The target is an archaeal Trm112 family protein.

Target sequence: MCKLKYRLMDILACPMCRNFPLRLIVFSRDSRYSVKETMRCELYCSYHDGLIEQLKETNCKECYSFEITDGLLICQRCGRWYAIIDEIPIMLPDNFRDRKREREFVERWGDKIPPEILKTLSME

Starting minibinder sequence: GELEEFFEFLPEALIAAPRVRLSPESMEELFEVAVRIVRRLASGREARRLIRIAREKFEELWRERQQ

Folding the sequences together gives this model.
């Protein structure tokens, strides 16, 4: 079973508008005991929230020790958002979105969502 | 229909960064994401079909990015 790592944000784009990178907000993550091998990201480090070419050092050993369980992905180009629930980024097109579960997600994590983003989420 | 078209497109959307090198590990991570999304939407024969569609597209993209 593959676990969700920060490094996946170096690959993921918005499934609707193709914008890269997506903004990641982590609500919950697990720490694991051993980190065997790490690989530095090529373009974007979501752990340090910066472009690789602008970062002098990256703590990839620490980054790889985390497994993201819950969080939020935001496309800053089109404004769409995608929940991460139980390590799954729910990257679905608009017509397959489950608005009831999205409302529950926003209610559960509202205290961790920046106010400017929370306003945007509730409008959709 | 629309769901099949989405899962045929999803692998390409997930690998949008043009300069990111795709390791076998990264491909496995992306495929597992697609599988988990499929299983949230479908079960049984339909899930197997959608997973096959996504797998074939990931393999196509992998071959294209080898060079």
């Amino acid at each position: 079973m593959c676990k969700l790592k920060y490094r996946l944000m170096d690959i993921l784009a918005c499934p609707m508008c193709r914008n890269f990178p997506l903004r990641l907000i982590v609500f919950s993550r697990d720490s694991r005991y051993s980190v065997k091998e790490t690989m530095r990201c090529e373009l974007y480090c979501s752990y340090h929230d910066g472009l690789i070419e602008q970062l002098k050092e990256t703590n990839c050993k620490e980054c790889y020790s985390f497994e993201i369980t819950d969080g939020l992905l935001i496309c800053q180009r089109c404004g769409r958002w995608y929940a991460i629930i139980d390590e799954i980024p729910i990257m679905l097109p608009d017509n397959f979105r489950d608005r009831k579960r999205e409302r529950e997600f926003v209610e559960r994590w509202g205290d961790k969502i920046p106010p400017e983003i929370l306003k945007t989420l509730s409008m959709e | 229909g629309e769901l099949e078209e989405f899962f045929e497109f999803l692998p390409e959307a997930l690998i949008a960064a043009p300069r990111v090198r795709l390791s076998p590990e990264s491909m496995e991570e992306l495929f597992e994401v697609a599988v988990r999304i499929v299983r949230r939407l479908a079960s049984g024969r339909e899930a197997r079909r959608l997973i096959r569609i996504a797998r074939e597209k990931f393999e196509e993209l992998w071959r294209e990015r080898q060079q």

Nothing here has been tested at the bench: the structures and all effects on binding are model predictions.

## Candidate 1: position 9

Phe9→Gln alters a residue in the binder's first helix that only grazes target Pro15 and Arg18. Predicted affinity is essentially unchanged, and the starting design remains the current lead. Gln9 forms no lasting contact with the target, which suggests that the aromatic ring contributes little here.

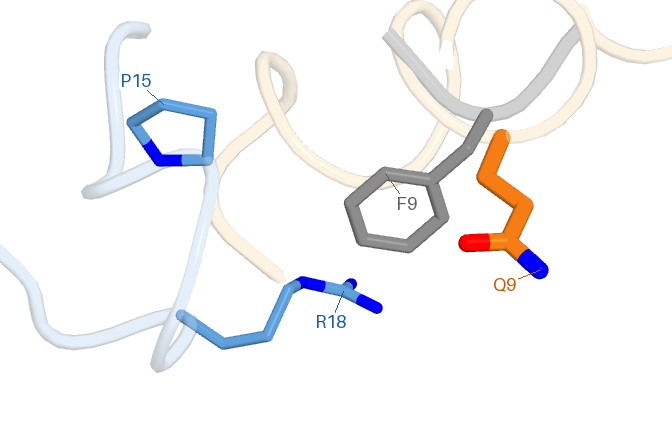
Phe9→Gln beside target Pro15 and Arg18, with the old side chain in gray, the new one in orange and target residues in blue. These views use one predicted model apiece and draw its polar contacts as dashes; the description keeps to bonds found in a majority of the models.

## Candidate 2: positions 6, 18 and 37

The mutations are Phe6→Tyr + Pro18→Glu + Ile37→Leu. Phe6, in helix 1, rests against target Leu92 and Pro93; Pro18, in the following loop, has no persistent contact; and Ile37, in helix 2, meets target Leu92.

This candidate is more likely to bind, by the model, and becomes the current lead. Tyr6 keeps the ring contacts and adds a hydrogen bond to the target's Met91 backbone. Glu18 reaches target Phe20, while Leu37 spreads across target Ile90, Met91 and Leu92. Binder Arg19 also engages target Asp10, although Val20 and Arg21 lose contacts. Both the added hydroxyl and the broader nonpolar fit plausibly help, but their contributions cannot be separated.

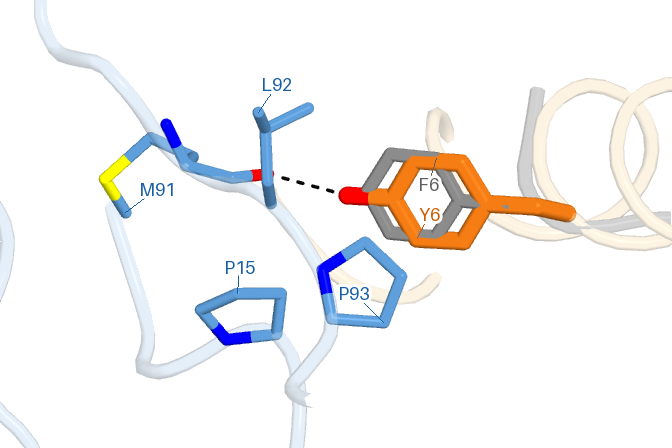
Phe6→Tyr with target Pro15, Met91, Leu92 and Pro93.

## Candidate 3: positions 6, 14 and 16

Tyr6→Phe + Leu14→Val + Ala16→Phe changes the tyrosine bonded to target Met91, a helix 1 leucine lying against target Leu12, Pro15 and Met91, and a loop alanine that touches target Phe20 and bonds backbone to backbone with Ile11.

The predicted effect is negative. Phe6 cannot make the hydrogen bond, and the shorter Val14 no longer reaches target Leu12 or Met91. Phe16 adds contact with target Leu43, apparently too little to compensate.

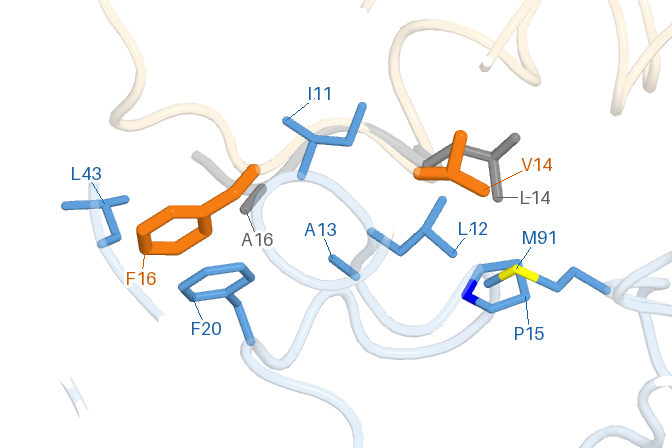
Leu14→Val and Ala16→Phe among target Ile11, Leu12, Pro15, Phe20, Leu43 and Met91.

## Candidate 4: position 22

Leu22→Lys places a charge where the binder's loop leans on target Ile11. Predicted affinity decreases. Lys22 forms a salt bridge with target Glu42 but leaves Ile11, and binder Ile15 and Ala16 lose their hold on that residue too. An exposed ion pair is probably a poor exchange for nonpolar cover over Ile11.

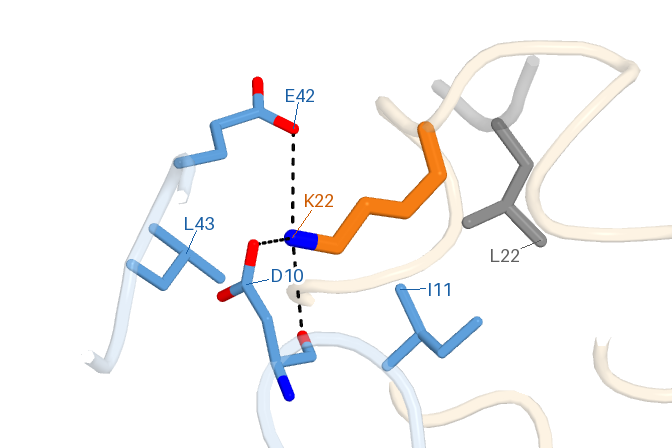
Leu22→Lys near target Asp10, Ile11, Glu42 and Leu43.

## Candidate 5: positions 6, 16 and 18

In Tyr6→Leu + Ala16→Ile + Glu18→Leu, aliphatic side chains replace the tyrosine at target Met91, Leu92 and Pro93, the alanine at target Ile11 and Phe20, and the glutamate beside Phe20.

The model finds this design much less likely to bind. Leu6 touches target Pro93 and Phe96 without the bond to Met91, and neither Ile16 nor Leu18 keeps a stable contact. Added hydrophobicity seems of little use when the side chains do not fit the surface.

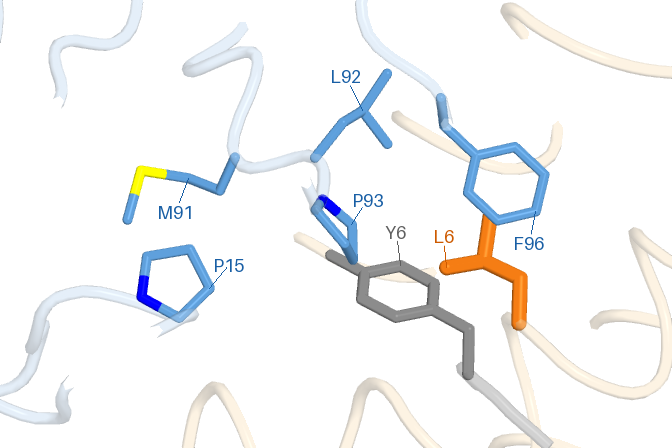
Tyr6→Leu with target Pro15, Met91, Leu92, Pro93 and Phe96.

## Candidate 6: positions 9, 33 and 64

Phe9→Ala + Val33→Ile + Glu64→Arg places a mutation in each helix. Of the original residues, only Val33 consistently touches the target, at Pro89.

Predicted affinity increases, making this the current lead. Ile33 still meets target Pro89, and Ala9 and Arg64 make no regular contact. The larger isoleucine may fill its space better, but the contacts do not explain the gain.

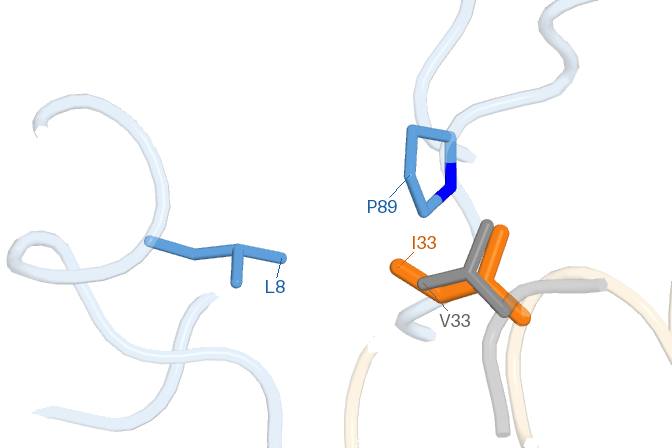
Val33→Ile beside target Leu8 and Pro89.

## Candidate 7: position 23

Ser23→Pro affects a loop residue with no sustained target contact. The predicted effect is neutral, so the current lead stands. Pro23 also stays clear of the target, and the loop appears to tolerate its more rigid backbone.

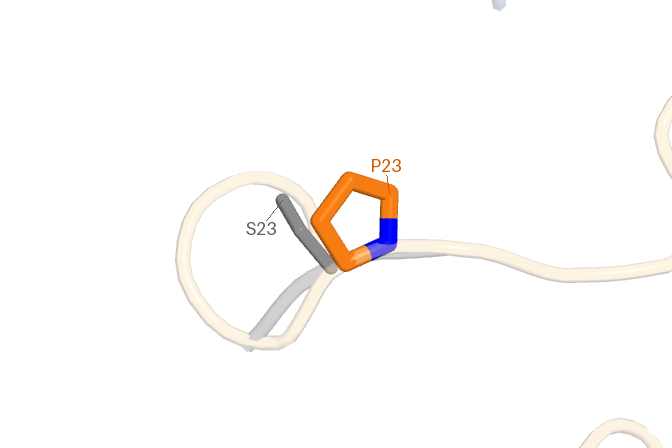
Ser23→Pro, with no target residue near enough to be drawn.

## Candidate 8: position 12

Glu12→Asp shortens a helix 1 residue whose backbone hydrogen-bonds to target Arg18. By the model, binding is about as likely as before, and the mutation is not retained. Asp12 makes the same bond, as is reasonable for an interaction that uses the main chain.

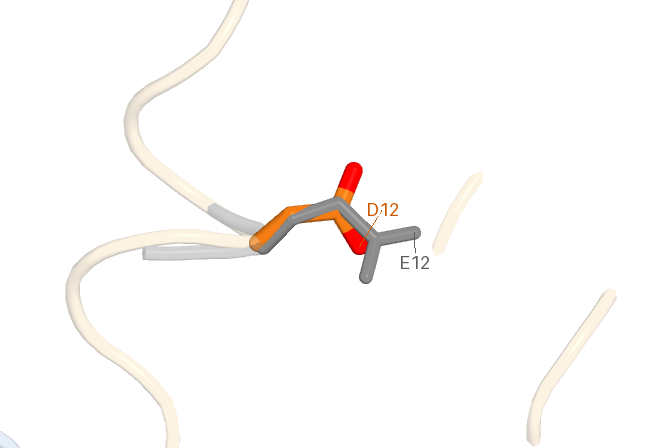
Glu12→Asp, with no target residue within drawing range.

## Candidate 9: positions 13, 17 and 33

The next combination is Ala13→Phe + Ala17→Arg + Ile33→Val. Binder Ala13, in helix 1, touches target Pro15 and bonds through its backbone to Arg18. Ala17, in the loop, brushes target Arg18, and Ile33 meets Pro89.

Predicted affinity decreases. Phe13 lies against target Arg18 but loses the hydrogen bond and the Pro15 contact. Arg17 reaches target Leu43, Val33 stays on Pro89, and binder Arg19 parts from target Asp10. The bulkier residues may displace the loop, though no single mutation can be blamed.

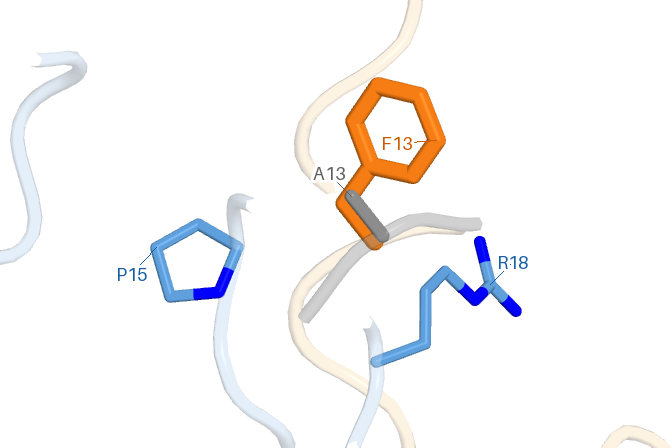
Ala13→Phe next to target Pro15 and Arg18.

## Candidate 10: positions 18, 22 and 26

Glu18→Lys + Leu22→Tyr + Ser26→Gly alters a glutamate in light contact with target Phe20 and Leu43, the leucine on target Ile11, and a helix 2 serine hydrogen-bonded to target Arg7.

The predicted effect is strongly negative. None of the new residues holds on to the target, and binder Ala16 and Arg19 lose their hydrogen bonds to the target's Ile11 and Asp10 backbone. As with Lys22, replacing the leucine coincides with a looser loop, suggesting that it helps seat this segment.

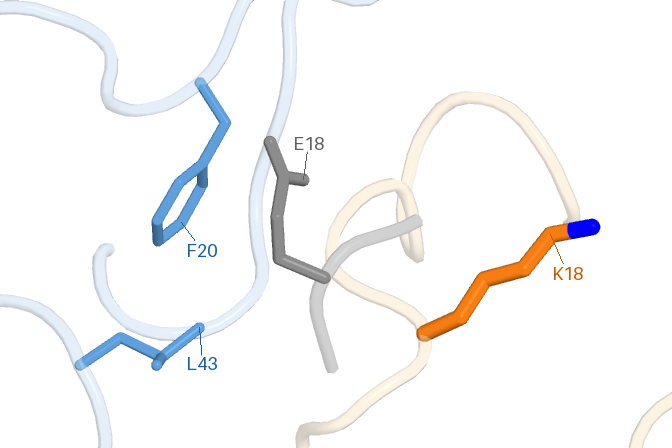
Glu18→Lys near target Phe20 and Leu43.

## Candidate 11: position 13

Ala13→Asp introduces an acid where the binder's alanine touches target Pro15 and makes a backbone hydrogen bond to Arg18. The design is more likely to bind, by the model, and takes over as the current lead.

Asp13 lies against both target residues and forms a salt bridge with Arg18, while binder Leu14 gains contact with Pro15. Because this mutation is made alone, the gain belongs to it. The likely reason is that a short carboxylate can pair with the arginine without crowding its neighbors.

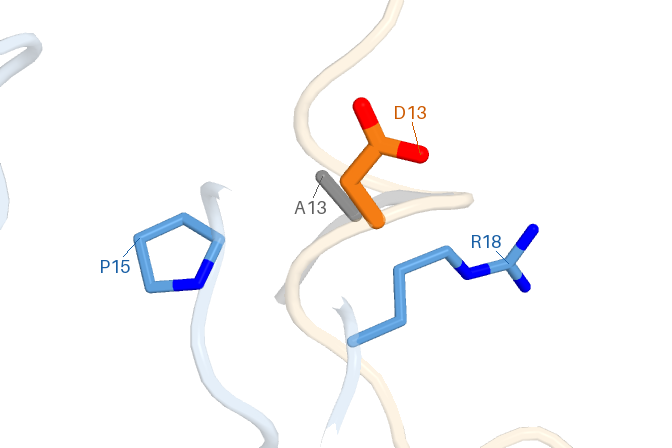
Ala13→Asp with target Pro15 and Arg18.

## Candidate 12: positions 25, 29 and 32

Glu25→Phe + Glu29→Asn + Glu32→Gly removes acidic side chains from helix 2. Glu25 skims target Arg7, Glu29 forms a salt bridge with it and touches Cys2, and Glu32 contacts target Cys2 and hydrogen-bonds to its backbone.

Predicted affinity decreases sharply. The model cannot place the binder reliably, so no new contacts can be described. Lost charge pairing near the target's N-terminus is a plausible cause, and glycine may also destabilize the helix.

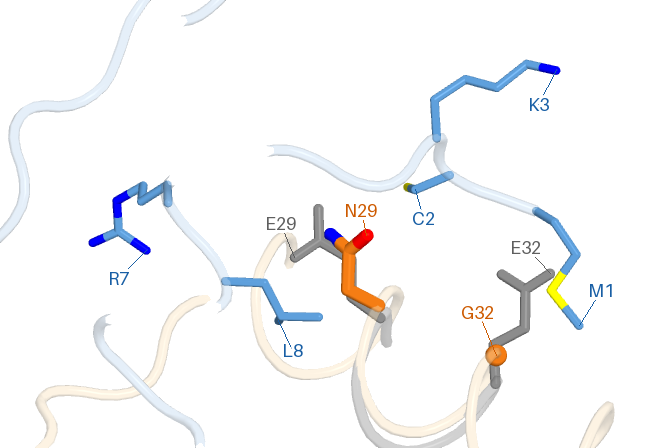
Glu29→Asn and Glu32→Gly with target Met1, Cys2, Lys3, Arg7 and Leu8.

## Candidate 13: positions 3, 13 and 15

With Leu3→Glu + Asp13→Pro + Ile15→Lys, the changes fall on a helix 1 leucine against target Phe96, the aspartate paired with target Arg18, and a loop isoleucine against target Ile11.

Binding becomes far less likely, by the model. Glu3 still touches target Phe96, but Pro13 keeps only Pro15, and Lys15 makes just glancing contact with target Ile11 and Ala13. Binder Arg19 also loses its bonds to target Asp10. The missing salt bridges and the charges placed against nonpolar surfaces could all contribute.

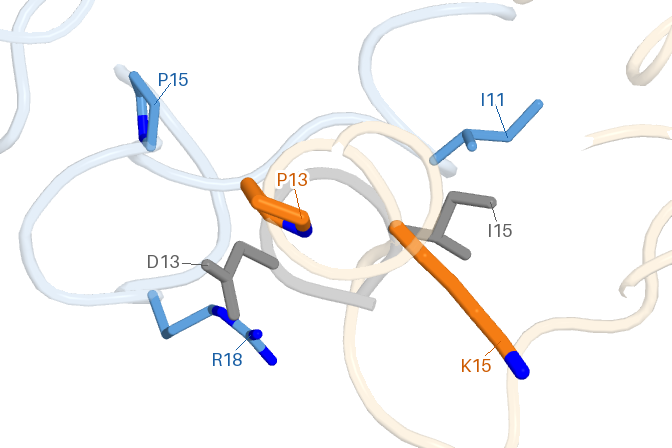
Asp13→Pro and Ile15→Lys near target Ile11, Pro15 and Arg18.

## Candidate 14: positions 6, 14 and 21

This candidate carries Tyr6→Lys + Leu14→Phe + Arg21→Asn. In the current lead, Tyr6 touches target Pro15 and Pro93 and bonds to Met91, Leu14 nestles among target Leu12, Pro15 and Met91, and Arg21, in the loop, grazes target Glu42.

The predicted effect is large and negative. Lys6 meets target Pro93 and Phe96 without the hydrogen bond, Phe14 keeps Leu12 and Met91, and Asn21 remains peripheral. Neither Lys6 nor Phe14 contacts target Pro15, which suggests that the original pair suits this patch better.

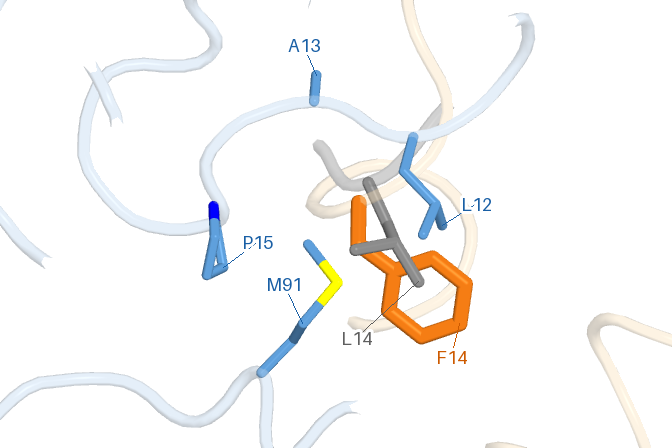
Leu14→Phe among target Leu12, Ala13, Pro15 and Met91.

## Candidate 15: position 15

Ile15→Gln substitutes a polar amide for the loop isoleucine resting on target Ile11. Predicted affinity decreases steeply. Gln15 only brushes target Ile11 and Ala13, and the binder shifts on the target. Binder Glu12 and Asp13 lose contacts with target Arg18, as Leu14 does with Pro15. Ile15 therefore appears to be a hydrophobic anchor that positions its neighbors, consistent with the result for the candidate containing Lys15.

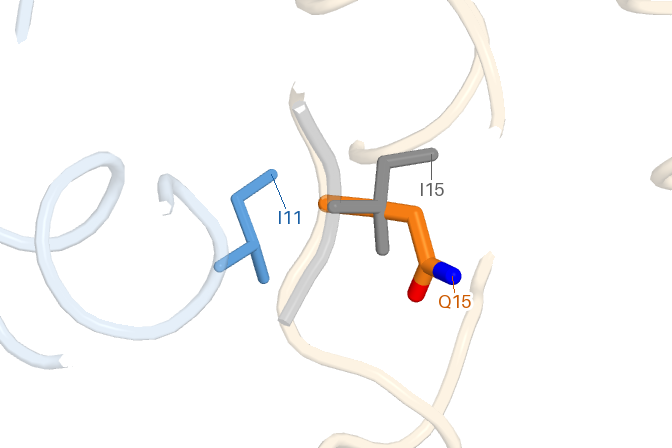
Ile15→Gln beside target Ile11.

## Candidate 16: positions 19, 33 and 36

Arg19→Gly + Ile33→Val + Arg36→Glu spans the loop and helix 2. Arg19 forms salt bridges with target Asp10 and Glu42, bonds to the Asp10 backbone, and lies along Ile11 and Leu43. Ile33 touches target Pro89, and Arg36 touches Met1 and Ile88.

By the model, this design is much less likely to bind. Gly19 retains only a faint contact with target Leu43, Val33 keeps Pro89, and Glu36 loses Met1. Binder Val20 and Arg21 gain contacts, but these probably cannot replace the network around Arg19.

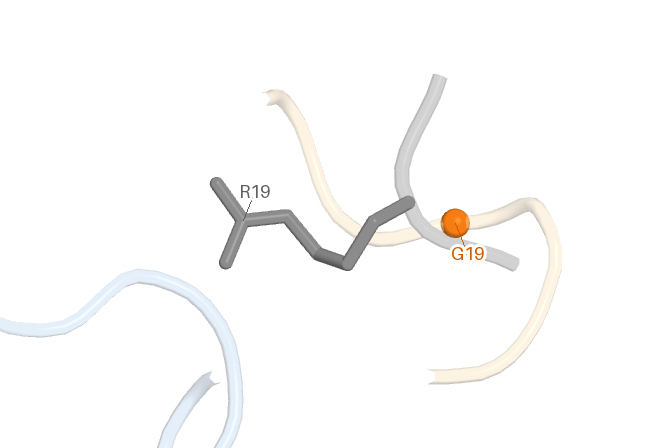
Arg19→Gly, with the old binder laid onto the new pose and no target residue close enough to be drawn.

## Candidate 17: positions 13, 14 and 30

Asp13→Ser + Leu14→Glu + Leu30→Val changes the partner of target Arg18, the leucine against target Leu12, Pro15 and Met91, and a helix 2 leucine on target Ile11.

The predicted effect is markedly negative. Ser13 loses the salt bridge, Glu14 gives up target Leu12 and Met91, and Val30 scarcely reaches Ile11. Binder Glu18 now pairs with target Arg18, but Ile15 slips off Ile11 and Arg19 loses its bonds to Asp10. The new ion pair seems insufficient to offset these losses.

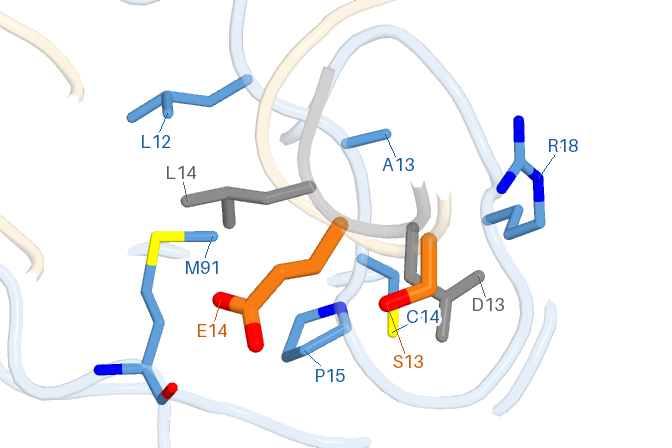
Leu14→Glu and Asp13→Ser with target Leu12, Pro15, Arg18 and Met91.

## Candidate 18: position 19

Arg19→His alters only the loop arginine that links target Asp10 and Glu42. Predicted affinity decreases. His19 makes marginal contact with target Glu42 and Leu43 and forms neither salt bridge. Histidine is shorter and mostly uncharged at neutral pH, so this result, like that for the candidate containing Gly19, suggests a need for arginine's reach and charge.

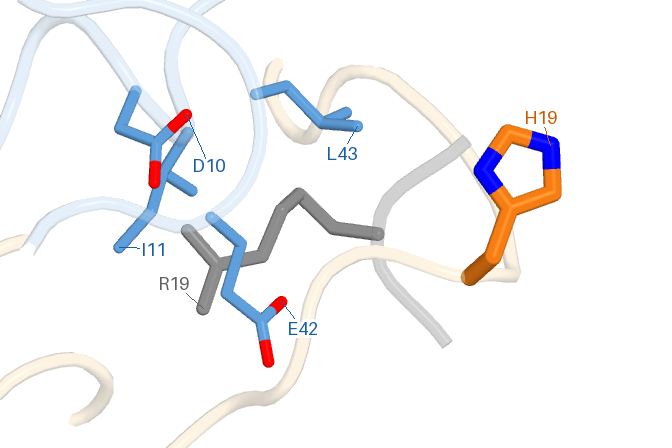
Arg19→His with target Asp10, Ile11, Glu42 and Leu43.

## The resulting design

Candidate 11 is the best design overall. It carries Phe6→Tyr + Phe9→Ala + Ala13→Asp + Pro18→Glu + Val33→Ile + Ile37→Leu + Glu64→Arg. The model places it confidently and finds it far more likely to bind than the starting design.

Final sequence: GELEEYFEALPEDLIAAERVRLSPESMEELFEIAVRLVRRLASGREARRLIRIAREKFEELWRRRQQ

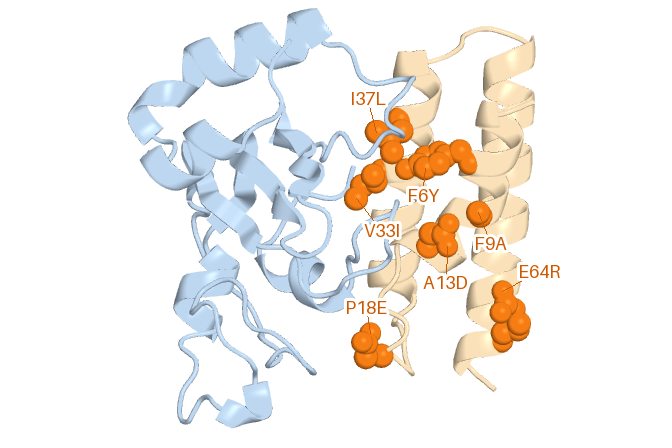
The final complex, with the target in pale blue, the binder in pale orange and side chains that differ from the start as orange spheres.

## What the target asks of a binder

The predictions favor nonpolar cover over target Ile11, supplied by binder Ile15, Leu22 and Leu30, with complementary charges nearby: Asp13 for target Arg18, and Arg19 for target Asp10 and Glu42. Single mutations support the choices at binder positions 13, 15, 19 and 22.

Evidence elsewhere comes from combined mutations. It favors Tyr6, whose ring meets target Pro15 and Pro93 while its hydroxyl reaches the Met91 backbone, along with Leu14 against target Leu12 and Met91 and a small residue at binder position 16. In helix 2, it favors aliphatic side chains at positions 33 and 37 along target Pro89 to Leu92, and Ser26, Glu29 and Glu32 facing target Arg7 and Cys2. Binder positions 9, 12 and 23 tolerate the substitutions tried.

The changes to avoid, by the model, are polar or charged replacements for the hydrophobic anchors, loss of Arg19 or the helix 2 acids, and added bulk in and around the loop. A new salt bridge is predicted to help where it preserves the nonpolar fit, as with Asp13, but not where it replaces that fit, as with Lys22.